User: The target is acyl carrier protein from Sulfuricurvum sp.: MTKQDLITEIEDILQVDEGSLNEETALASLEDWDSLAFISIIALFDKKLSKKVSLDELKQCQSVGDIIALSGI

The starting nanobody is: QVQLQESGGGLVQAGDSLRLSCTTSGSISSDYIRGWFRQAPGEEREFGASIVGDDLILYADSVKGRFTISRDNAKNTVYLQMNSLKAEDTAVYYCAAIRLRIRSSGPPRVYWGQGTQVTVSS

Here is the predicted structure of the unmutated complex.
């Protein structure tokens, strides 16, 4: 999975247009940055990246780039 | 037609335990994960617990160590064991099935049950 693939998956989870997010995008500006999004991202990391990420780690993210940094790709 | 039905709620004293059940009728695809949310009066619905993968279970900090989520696939049932209940746990508890594969169109993103009231008096 590439960095761009991960961004595309995050766009789908957050129900925003393809290509609308970048690493600088502030998560607080996104209406669907909520518990359903956190659970979906945790499941994505587990199933696609074989990586465990916690609710607390996601809650501390301020930008899309922070989520990408947690993935290690 | 998919329906989720909660049961097991009621009025209990602080320190008591309750076990909630959520039975699914109808057919739901395996790409839905199962969870419990709750809503206290005047507040938004908040996450409680979910079974995300085969060996991955998530809990909100407010319930971690006191609540245990489990499932019985043969009975199409998800459980929430709630121990050491507090007045703050008073809420309507909803079970949910949440779709992981969002890219495909079709079935709903989330199925919600109708909810079961849990009231904890101090």
């Amino acid at each position: 999975m590439t960095k761009q693939d991960l961004i595309t998956e995050i766009e789908d989870i957050l129900q925003v247009d393809e290509g609308s997010l970048n690493e600088e995008t502030a998560l607080a500006s996104l209406e669907d940055w909520d518990s359903l999004a956190f659970i979906s991202i945790i499941a994505l990391f587990d199933k696609k990246l074989s990586k465990k990420v916690s609710l607390d780690e996601l809650k501390q993210c301020q930008s899309v780039g922070d989520i990408i940094a947690l993935s290690g790709i | 037609q998919v329906q989720l039905q909660e049961s097991g709620g009621g009025l209990v004293q602080a320190g008591d335990s309750l076990r909630l059940s959520c039975t699914t009728s109808g057919s739901i695809s395996s790409d839905y994960i199962r969870g419990w949310f709750r809503q206290a009066p005047g507040e938004e619905r908040e996450f409680g617990a979910s079974i995300v993968g085969d060996d991955l279970i998530l809990y909100a900090d407010s319930v971690k160590g006191r609540f245990t989520i489990s499932r019985d696939n043969a009975k199409n049932t998800v459980y929430l064991q709630m121990n050491s209940l507090k007045a703050e746990d008073t809420a309507v508890y909803y079970c949910a099935a949440i779709r992981l594969r969002i890219r495909s169109s079709g079935p709903p993103r989330v199925y919600w049950g109708q909810g079961t009231q849990v009231t904890v008096s101090s």

Where does it sit?

Reply: Mainly against the target helix bearing Leu36, Ile39, Ile42 and Ala43, with CDR3 also reaching target Asp12 and Ile13. Numbering is sequential along each chain, not an antibody scheme. The structures and binding effects described here may be plausible, but all are computed, not measured. Each variant is compared with its parent, the best design up to that point.

User: What does S50R/L100K/I102A do? Binder Ser50 grazes target Ile39, Leu100 rests on target Ala43 and Lys47, and Ile102 on target Asp12 and Ile13.

Reply: Predicted binding is greatly reduced. No reliable pose emerges, so the new contacts are unknown. Long, charged side chains may suit the largely nonpolar helix face poorly, but no single edit can be blamed.

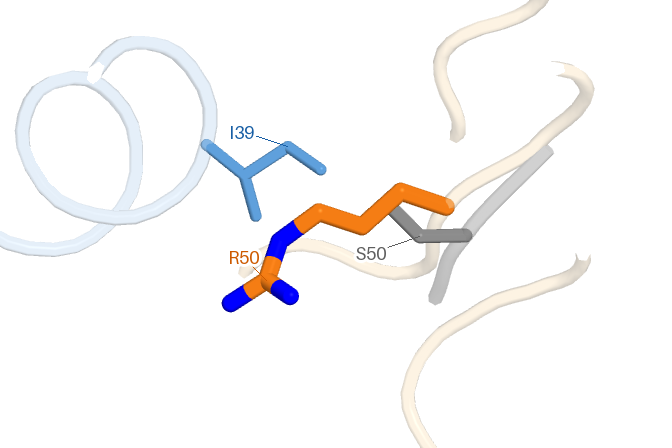
S50R near target Ile39, with the variant laid onto the parent's pose, the old side chain gray, the new one orange and the target's residues blue. The close-ups each come from a single predicted structure, whose polar contacts are dashed; only those that persist from model to model count as bonds in the text.

User: And I102R alone, replacing that contact with target Asp12 and Ile13?

Reply: Predicted binding is essentially unchanged, so the parent stays. Arg102 makes a backbone hydrogen bond to target Asp12 and a salt bridge with target Glu18, perhaps just offsetting the lost packing on Ile13.

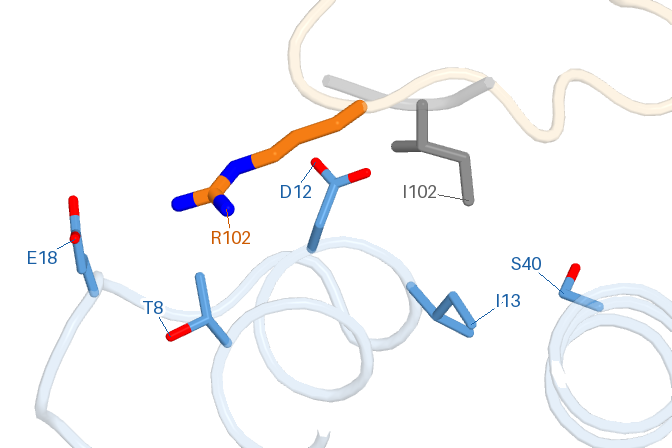
I102R with target Asp12, Ile13 and Glu18.

User: What about D55W/L58F/I102R? Binder Asp55 forms a salt bridge with target Lys52, and Leu58 lies against target Ile42.

Reply: This is predicted to impair binding. Trp55 leans on target Asp46, Phe58 on target Ile39, Ile42 and Leu55, and Arg102 on target Asp12 and Gln15. Since I102R alone is neutral, the lost salt bridge or the aromatic bulk is the likelier cause.

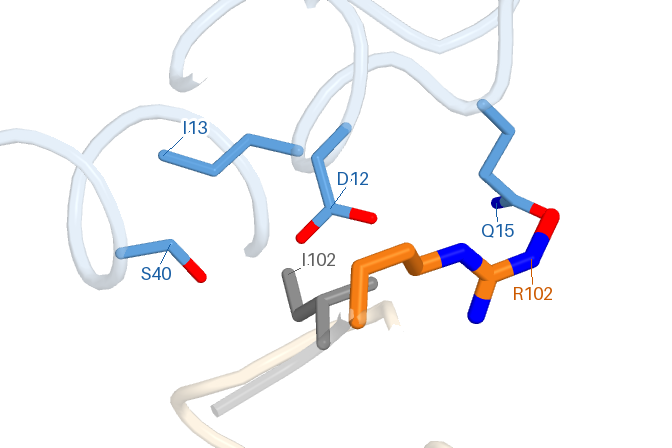
I102R with target Asp12, Ile13 and Gln15.

User: How does S50M/I102K/R103H fare? Like Ile102, binder Arg103 touches target Asp12.

Reply: The predicted effect is about neutral. Met50 settles against target Ile39 and Lys102 stays on target Asp12, while His103 has no lasting contact. Gains and losses may cancel.

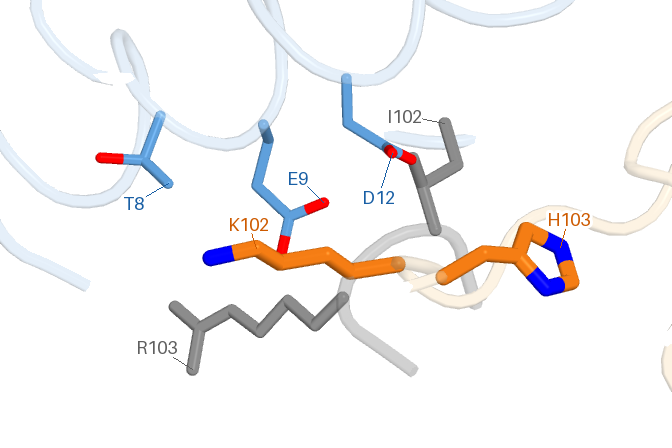
I102K and R103H near target Thr8, Glu9 and Asp12, with the parent laid onto the new pose.

User: What of R34M, at a CDR1 residue with no stable target contact?

Reply: Predicted binding is improved, and R34M is carried forward. Met34 also stays off the target, so the effect is probably indirect, through the seating of nearby residues. Binder Phe37 now meets target Leu36, and binder Ile33 and Leu56 replace Val52 and Leu100 against target Ala43.

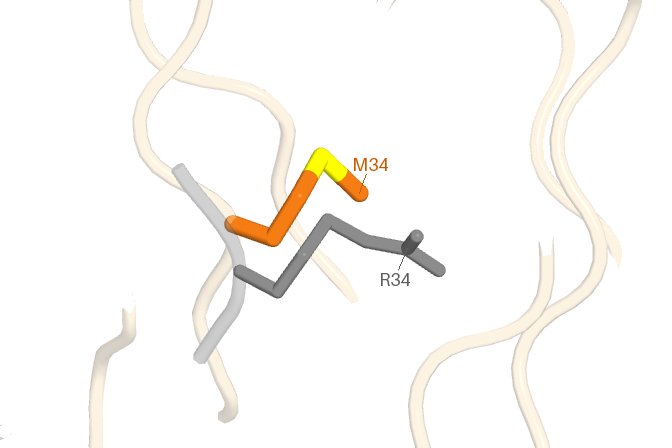
R34M, with no target residue close enough to be drawn.

User: In this parent, binder Arg109 hydrogen-bonds to the backbone of target Ile13 and lies against target Gln15 and Leu36. What does R109V do?

Reply: The predicted effect is negative. Val109 makes no lasting contact, the pose shifts, and binder Phe37 leaves target Leu36. Valine probably lacks the reach and hydrogen-bond donors to anchor this part of CDR3.

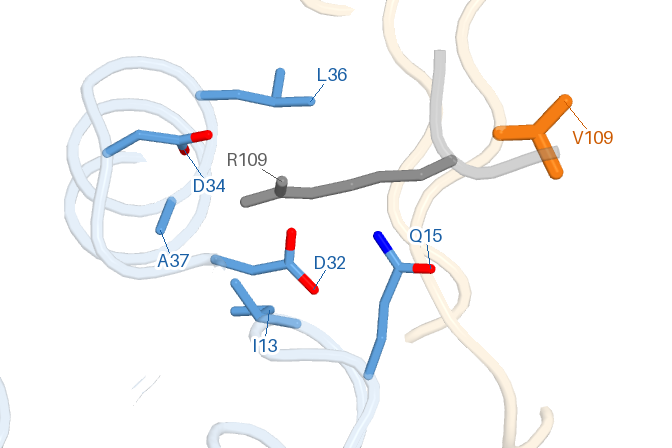
R109V with target Ile13, Gln15, Asp32 and Leu36.

User: And G53S/I57T/I102R? Binder Gly53 and Ile57 have no regular target partner, while Ile102 touches target Asp12 and makes a backbone hydrogen bond to it.

Reply: The combination is predicted to improve binding, and all three edits join the parent. Ser53 brushes target Asp46, Thr57 stays clear, and Arg102 keeps the backbone bond. Binder Val52 regains target Ala43, Ile98 reaches target Ile39, and Arg109 moves its hydrogen bond to the backbone of target Asp32. The loops may sit better, though no edit can take the credit alone.

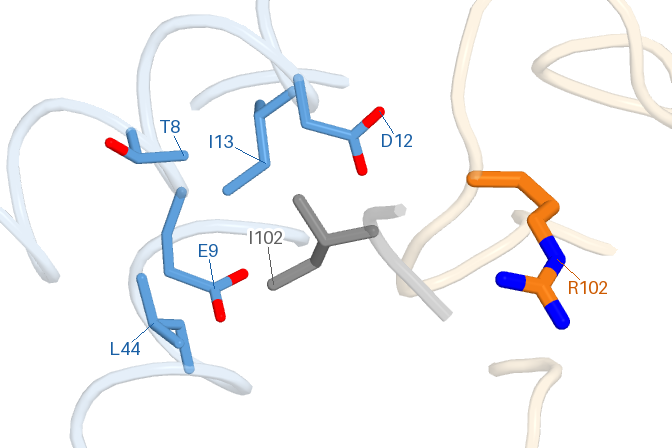
I102R with target Thr8, Glu9, Asp12 and Ile13.

User: What about M34L/D54E/R102I? Of these binder residues, only Arg102 has a consistent contact, its backbone bond to target Asp12.

Reply: Predicted binding is about unchanged, and the parent stays. Ile102 keeps that bond, which needs no particular side chain, and touches target Gln15. Leu34 and Glu54 are conservative replacements that remain off the target, which may explain the tolerance.

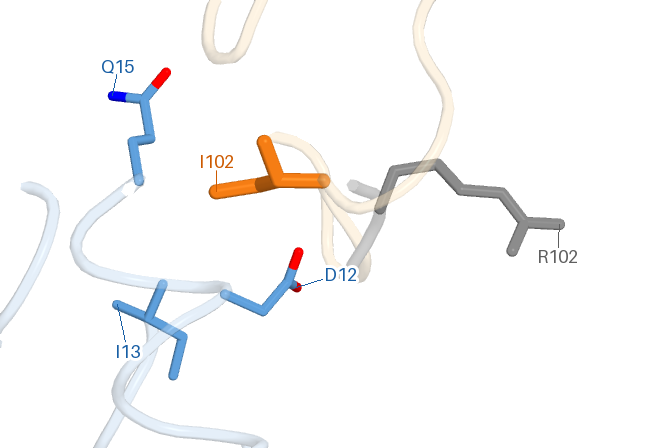
R102I with target Asp12, Ile13 and Gln15.

User: How about M34L/V52L/I98L? Binder Val52 sits on target Ala43, and Ile98 spans target Leu36 and Ile39.

Reply: The predicted effect is strongly negative. Leu34 remains out of contact, Leu52 spreads over target Ile39, Ile42 and Ala43, and Leu98 keeps only target Leu36. Binder Arg109 also loses target Asp32. Beta-branched side chains may fit better at 52 or 98, but the edits are not separated.

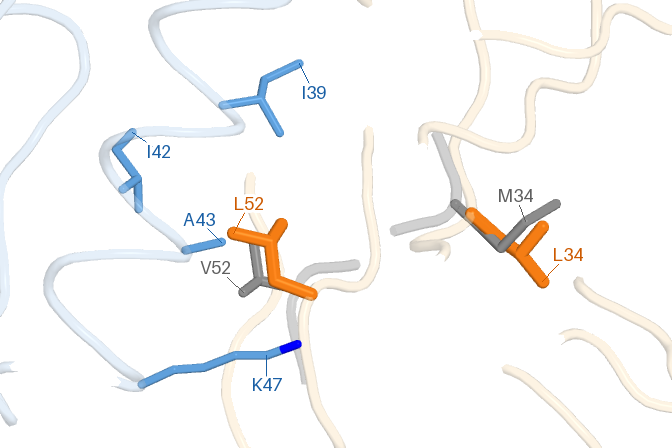
V52L and M34L with target Ile39, Ile42, Ala43 and Lys47.

User: Binder Arg101 lies near target Lys48, another positive residue. What does R101K do?

Reply: The predicted effect is positive, and R101K enters the parent. Lys101 lightly touches target Asp12, and binder Arg103 gains packing and a hydrogen bond to the backbone of target Gln15, although Arg102 loses its backbone bond. The charge is the same, so the benefit probably comes from a loop rearrangement that eases the repulsion.

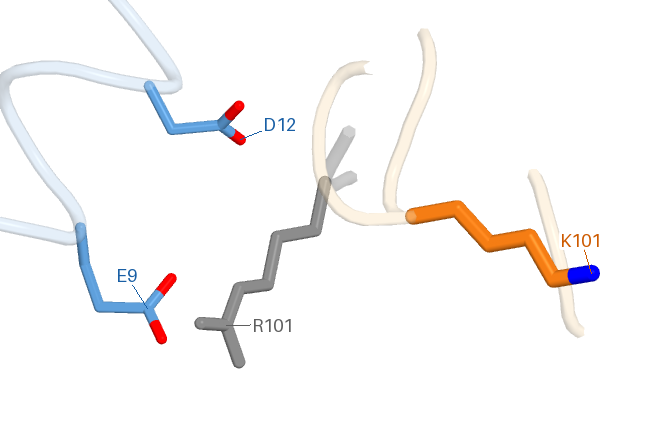
R101K with target Glu9 and Asp12.

User: What happens with V52L/L56Q/R103S? Binder Val52 touches target Ala43, Leu56 touches target Asp46, and Arg103 hydrogen-bonds with target Asp12 and Gln15.

Reply: Predicted binding is sharply reduced. Leu52 stays on target Ala43 and Gln56 hydrogen-bonds to target Lys52, but Ser103 disengages, and binder Arg99 loses its salt bridge with target Asp12. A looser CDR3 and extra bulk at 52 could both contribute.

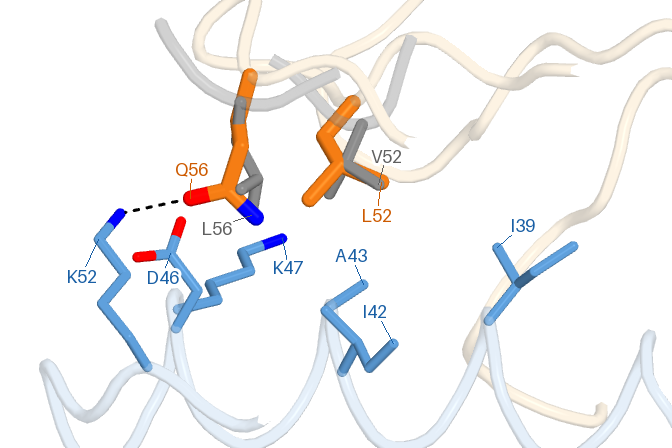
L56Q and V52L with target Ala43, Asp46 and Lys52.

User: And I98P, where the isoleucine covers target Leu36 and Ile39?

Reply: It is predicted to impair binding severely. Pro98 touches only target Leu36, while binder Arg99 and Arg109 lose target Asp12 and Asp32, respectively. Proline offers less reach and restricts the backbone, which probably distorts the base of CDR3.

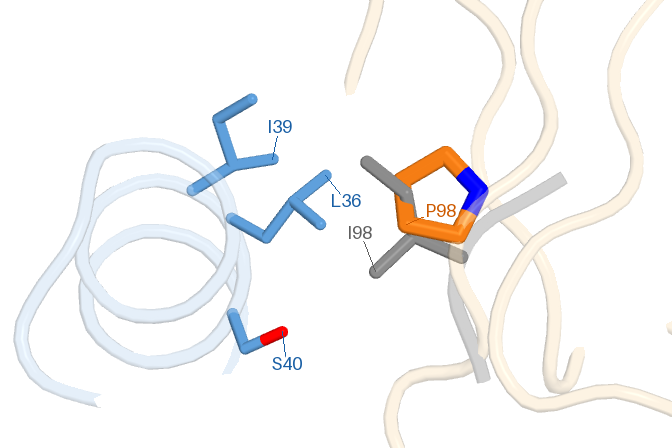
I98P with target Leu36, Ile39 and Ser40.

User: What about R99Q/R102N/R103G? Binder Arg99 pairs with target Asp12, Arg102 skims target Thr8, Glu9 and Asp12, and Arg103 holds target Asp12 and Gln15.

Reply: Predicted binding is reduced. Gln99 and Gly103 have no stable contacts, Asn102 hydrogen-bonds to target Lys48, and the pose shifts. Removing so much positive charge plausibly releases CDR3 from this acidic patch.

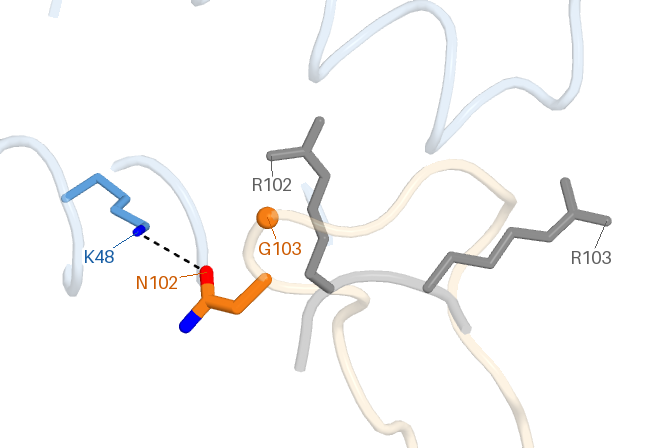
R103G and R102N with target Lys48, the parent laid onto the new pose.

User: Binder Leu58 rests on target Ile39 and Ile42. How does L58N fare?

Reply: The predicted effect is large and negative. Asn58 only grazes target Ile42 and Leu55, and binder Arg99 and Arg109 lose contacts too. A polar amide is probably a poor cover for this hydrophobic patch.

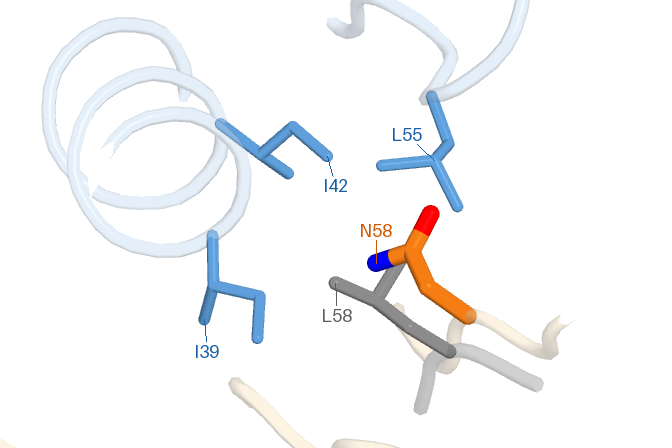
L58N with target Ile39, Ile42 and Leu55.

User: What does R102I do alone, given the arginine's light contact with target Thr8, Glu9 and Asp12?

Reply: It is predicted to impair binding. Ile102 makes a backbone hydrogen bond to target Asp12 and lies against target Gln15, but binder Arg103 loses Gln15 and Arg99 loses its salt bridge. Exchanging these two residues looks neutral in earlier parents, so the cost may depend on the loop arrangement that accompanies Lys101.

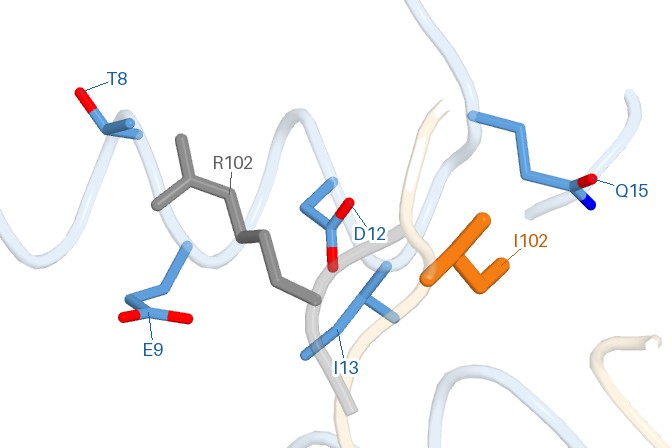
R102I with target Thr8, Glu9, Asp12 and Gln15.

User: And L100I, where the leucine leans on target Lys47?

Reply: Predicted binding is reduced. Ile100 still meets target Lys47, so the local contact does not explain it. Binder Arg99 and Arg109 lose target Asp12 and Asp32, suggesting that branching nearer the backbone disturbs the loop.

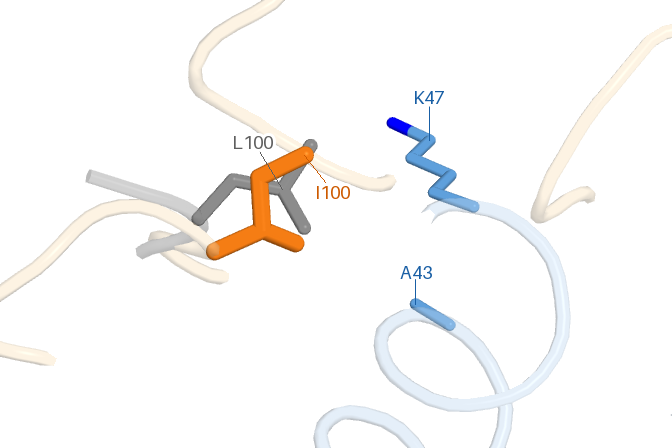
L100I with target Ala43 and Lys47.

User: What about L58S, at the leucine against target Ile39 and Ile42?

Reply: The predicted effect is negative. Ser58 scarcely reaches target Ile42, and a new salt bridge between binder Lys64 and target Asp56 does not compensate. As with asparagine, lost hydrophobic packing is the likely cause, though the contacts do not settle why serine costs less.

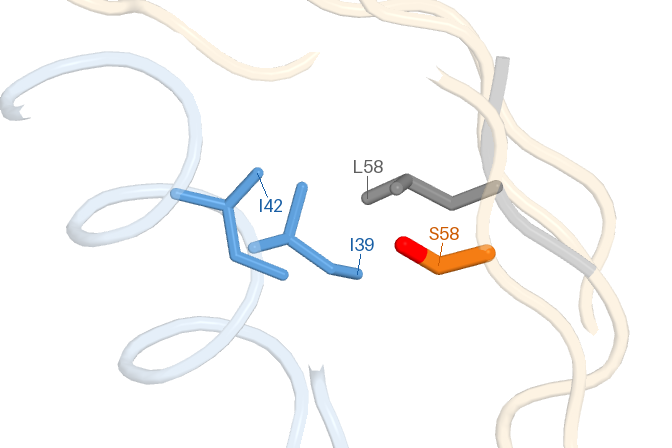
L58S with target Ile39 and Ile42.

User: How does I28L/V52L/R102I fare? Binder Ile28 has no lasting contact, Val52 sits on target Ala43, and Arg102 skims the patch around target Asp12.

Reply: Predicted binding is greatly reduced. Leu28 stays off the target, Leu52 meets target Ile42 and Ala43, and Ile102 meets target Asp12, Ile13 and Gln15. The loss exceeds that of R102I alone. As in the other V52L variants, binder residue 98 loses target Ile39, so crowding by Leu52 is a reasonable suspicion.

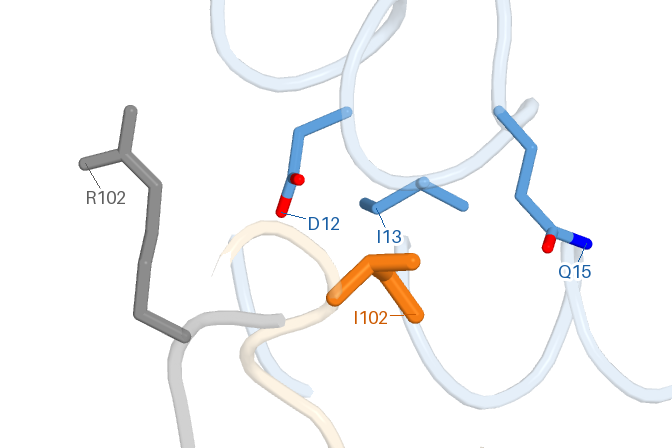
R102I with target Asp12, Ile13 and Gln15, the parent laid onto the new pose.

User: Which design is best overall?

Reply: The one carrying R34M/G53S/I57T/R101K/I102R, whose predicted binding is greatly improved over the start, with a confidently modelled interface. Its sequence is: QVQLQESGGGLVQAGDSLRLSCTTSGSISSDYIMGWFRQAPGEEREFGASIVSDDLTLYADSVKGRFTISRDNAKNTVYLQMNSLKAEDTAVYYCAAIRLKRRSSGPPRVYWGQGTQVTVSS

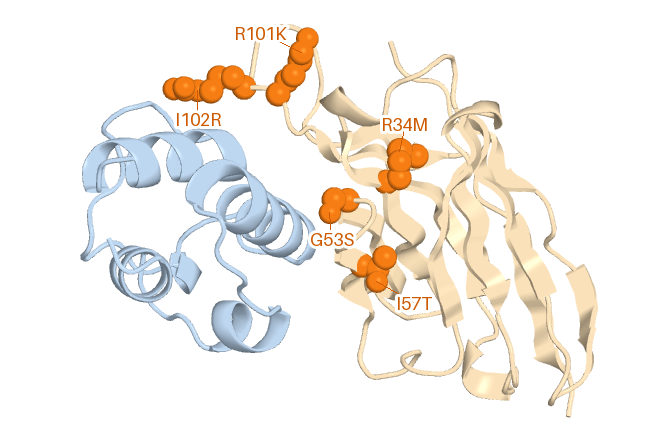
The whole final complex, with the target pale blue, the binder pale orange and the side chains that differ from the start as orange spheres.

User: What does this target want from a binder?

Reply: The predictions favor a closely fitted hydrophobic surface over target Leu36, Ile39, Ile42 and Ala43, supplied by binder Ile33, Phe37, Phe47, Val52, Leu58, Ile98 and Val110. At its edge, binder Leu56 and Leu100 lie against target Asp46 and Lys47. Shape matters as well as hydrophobicity, since leucine is preferred to isoleucine at 100.

Beside that surface, they favor long, positive CDR3 side chains facing the target's acidic and polar groups: Arg99 at target Asp12, Arg103 at target Asp12 and Gln15, and Arg109 at target Asp32 and Asp34. Among the binder's supporting positions, lysine is preferred to arginine at 101, and with it arginine to isoleucine at 102. Methionine is preferred to arginine at 34, where leucine also seems tolerated.

The predictions argue against small polar residues at binder position 58, proline at 98, valine at 109 and removing the arginines at 99, 102 and 103 together. Leucine at 52 is also best avoided, although it appears only alongside other edits.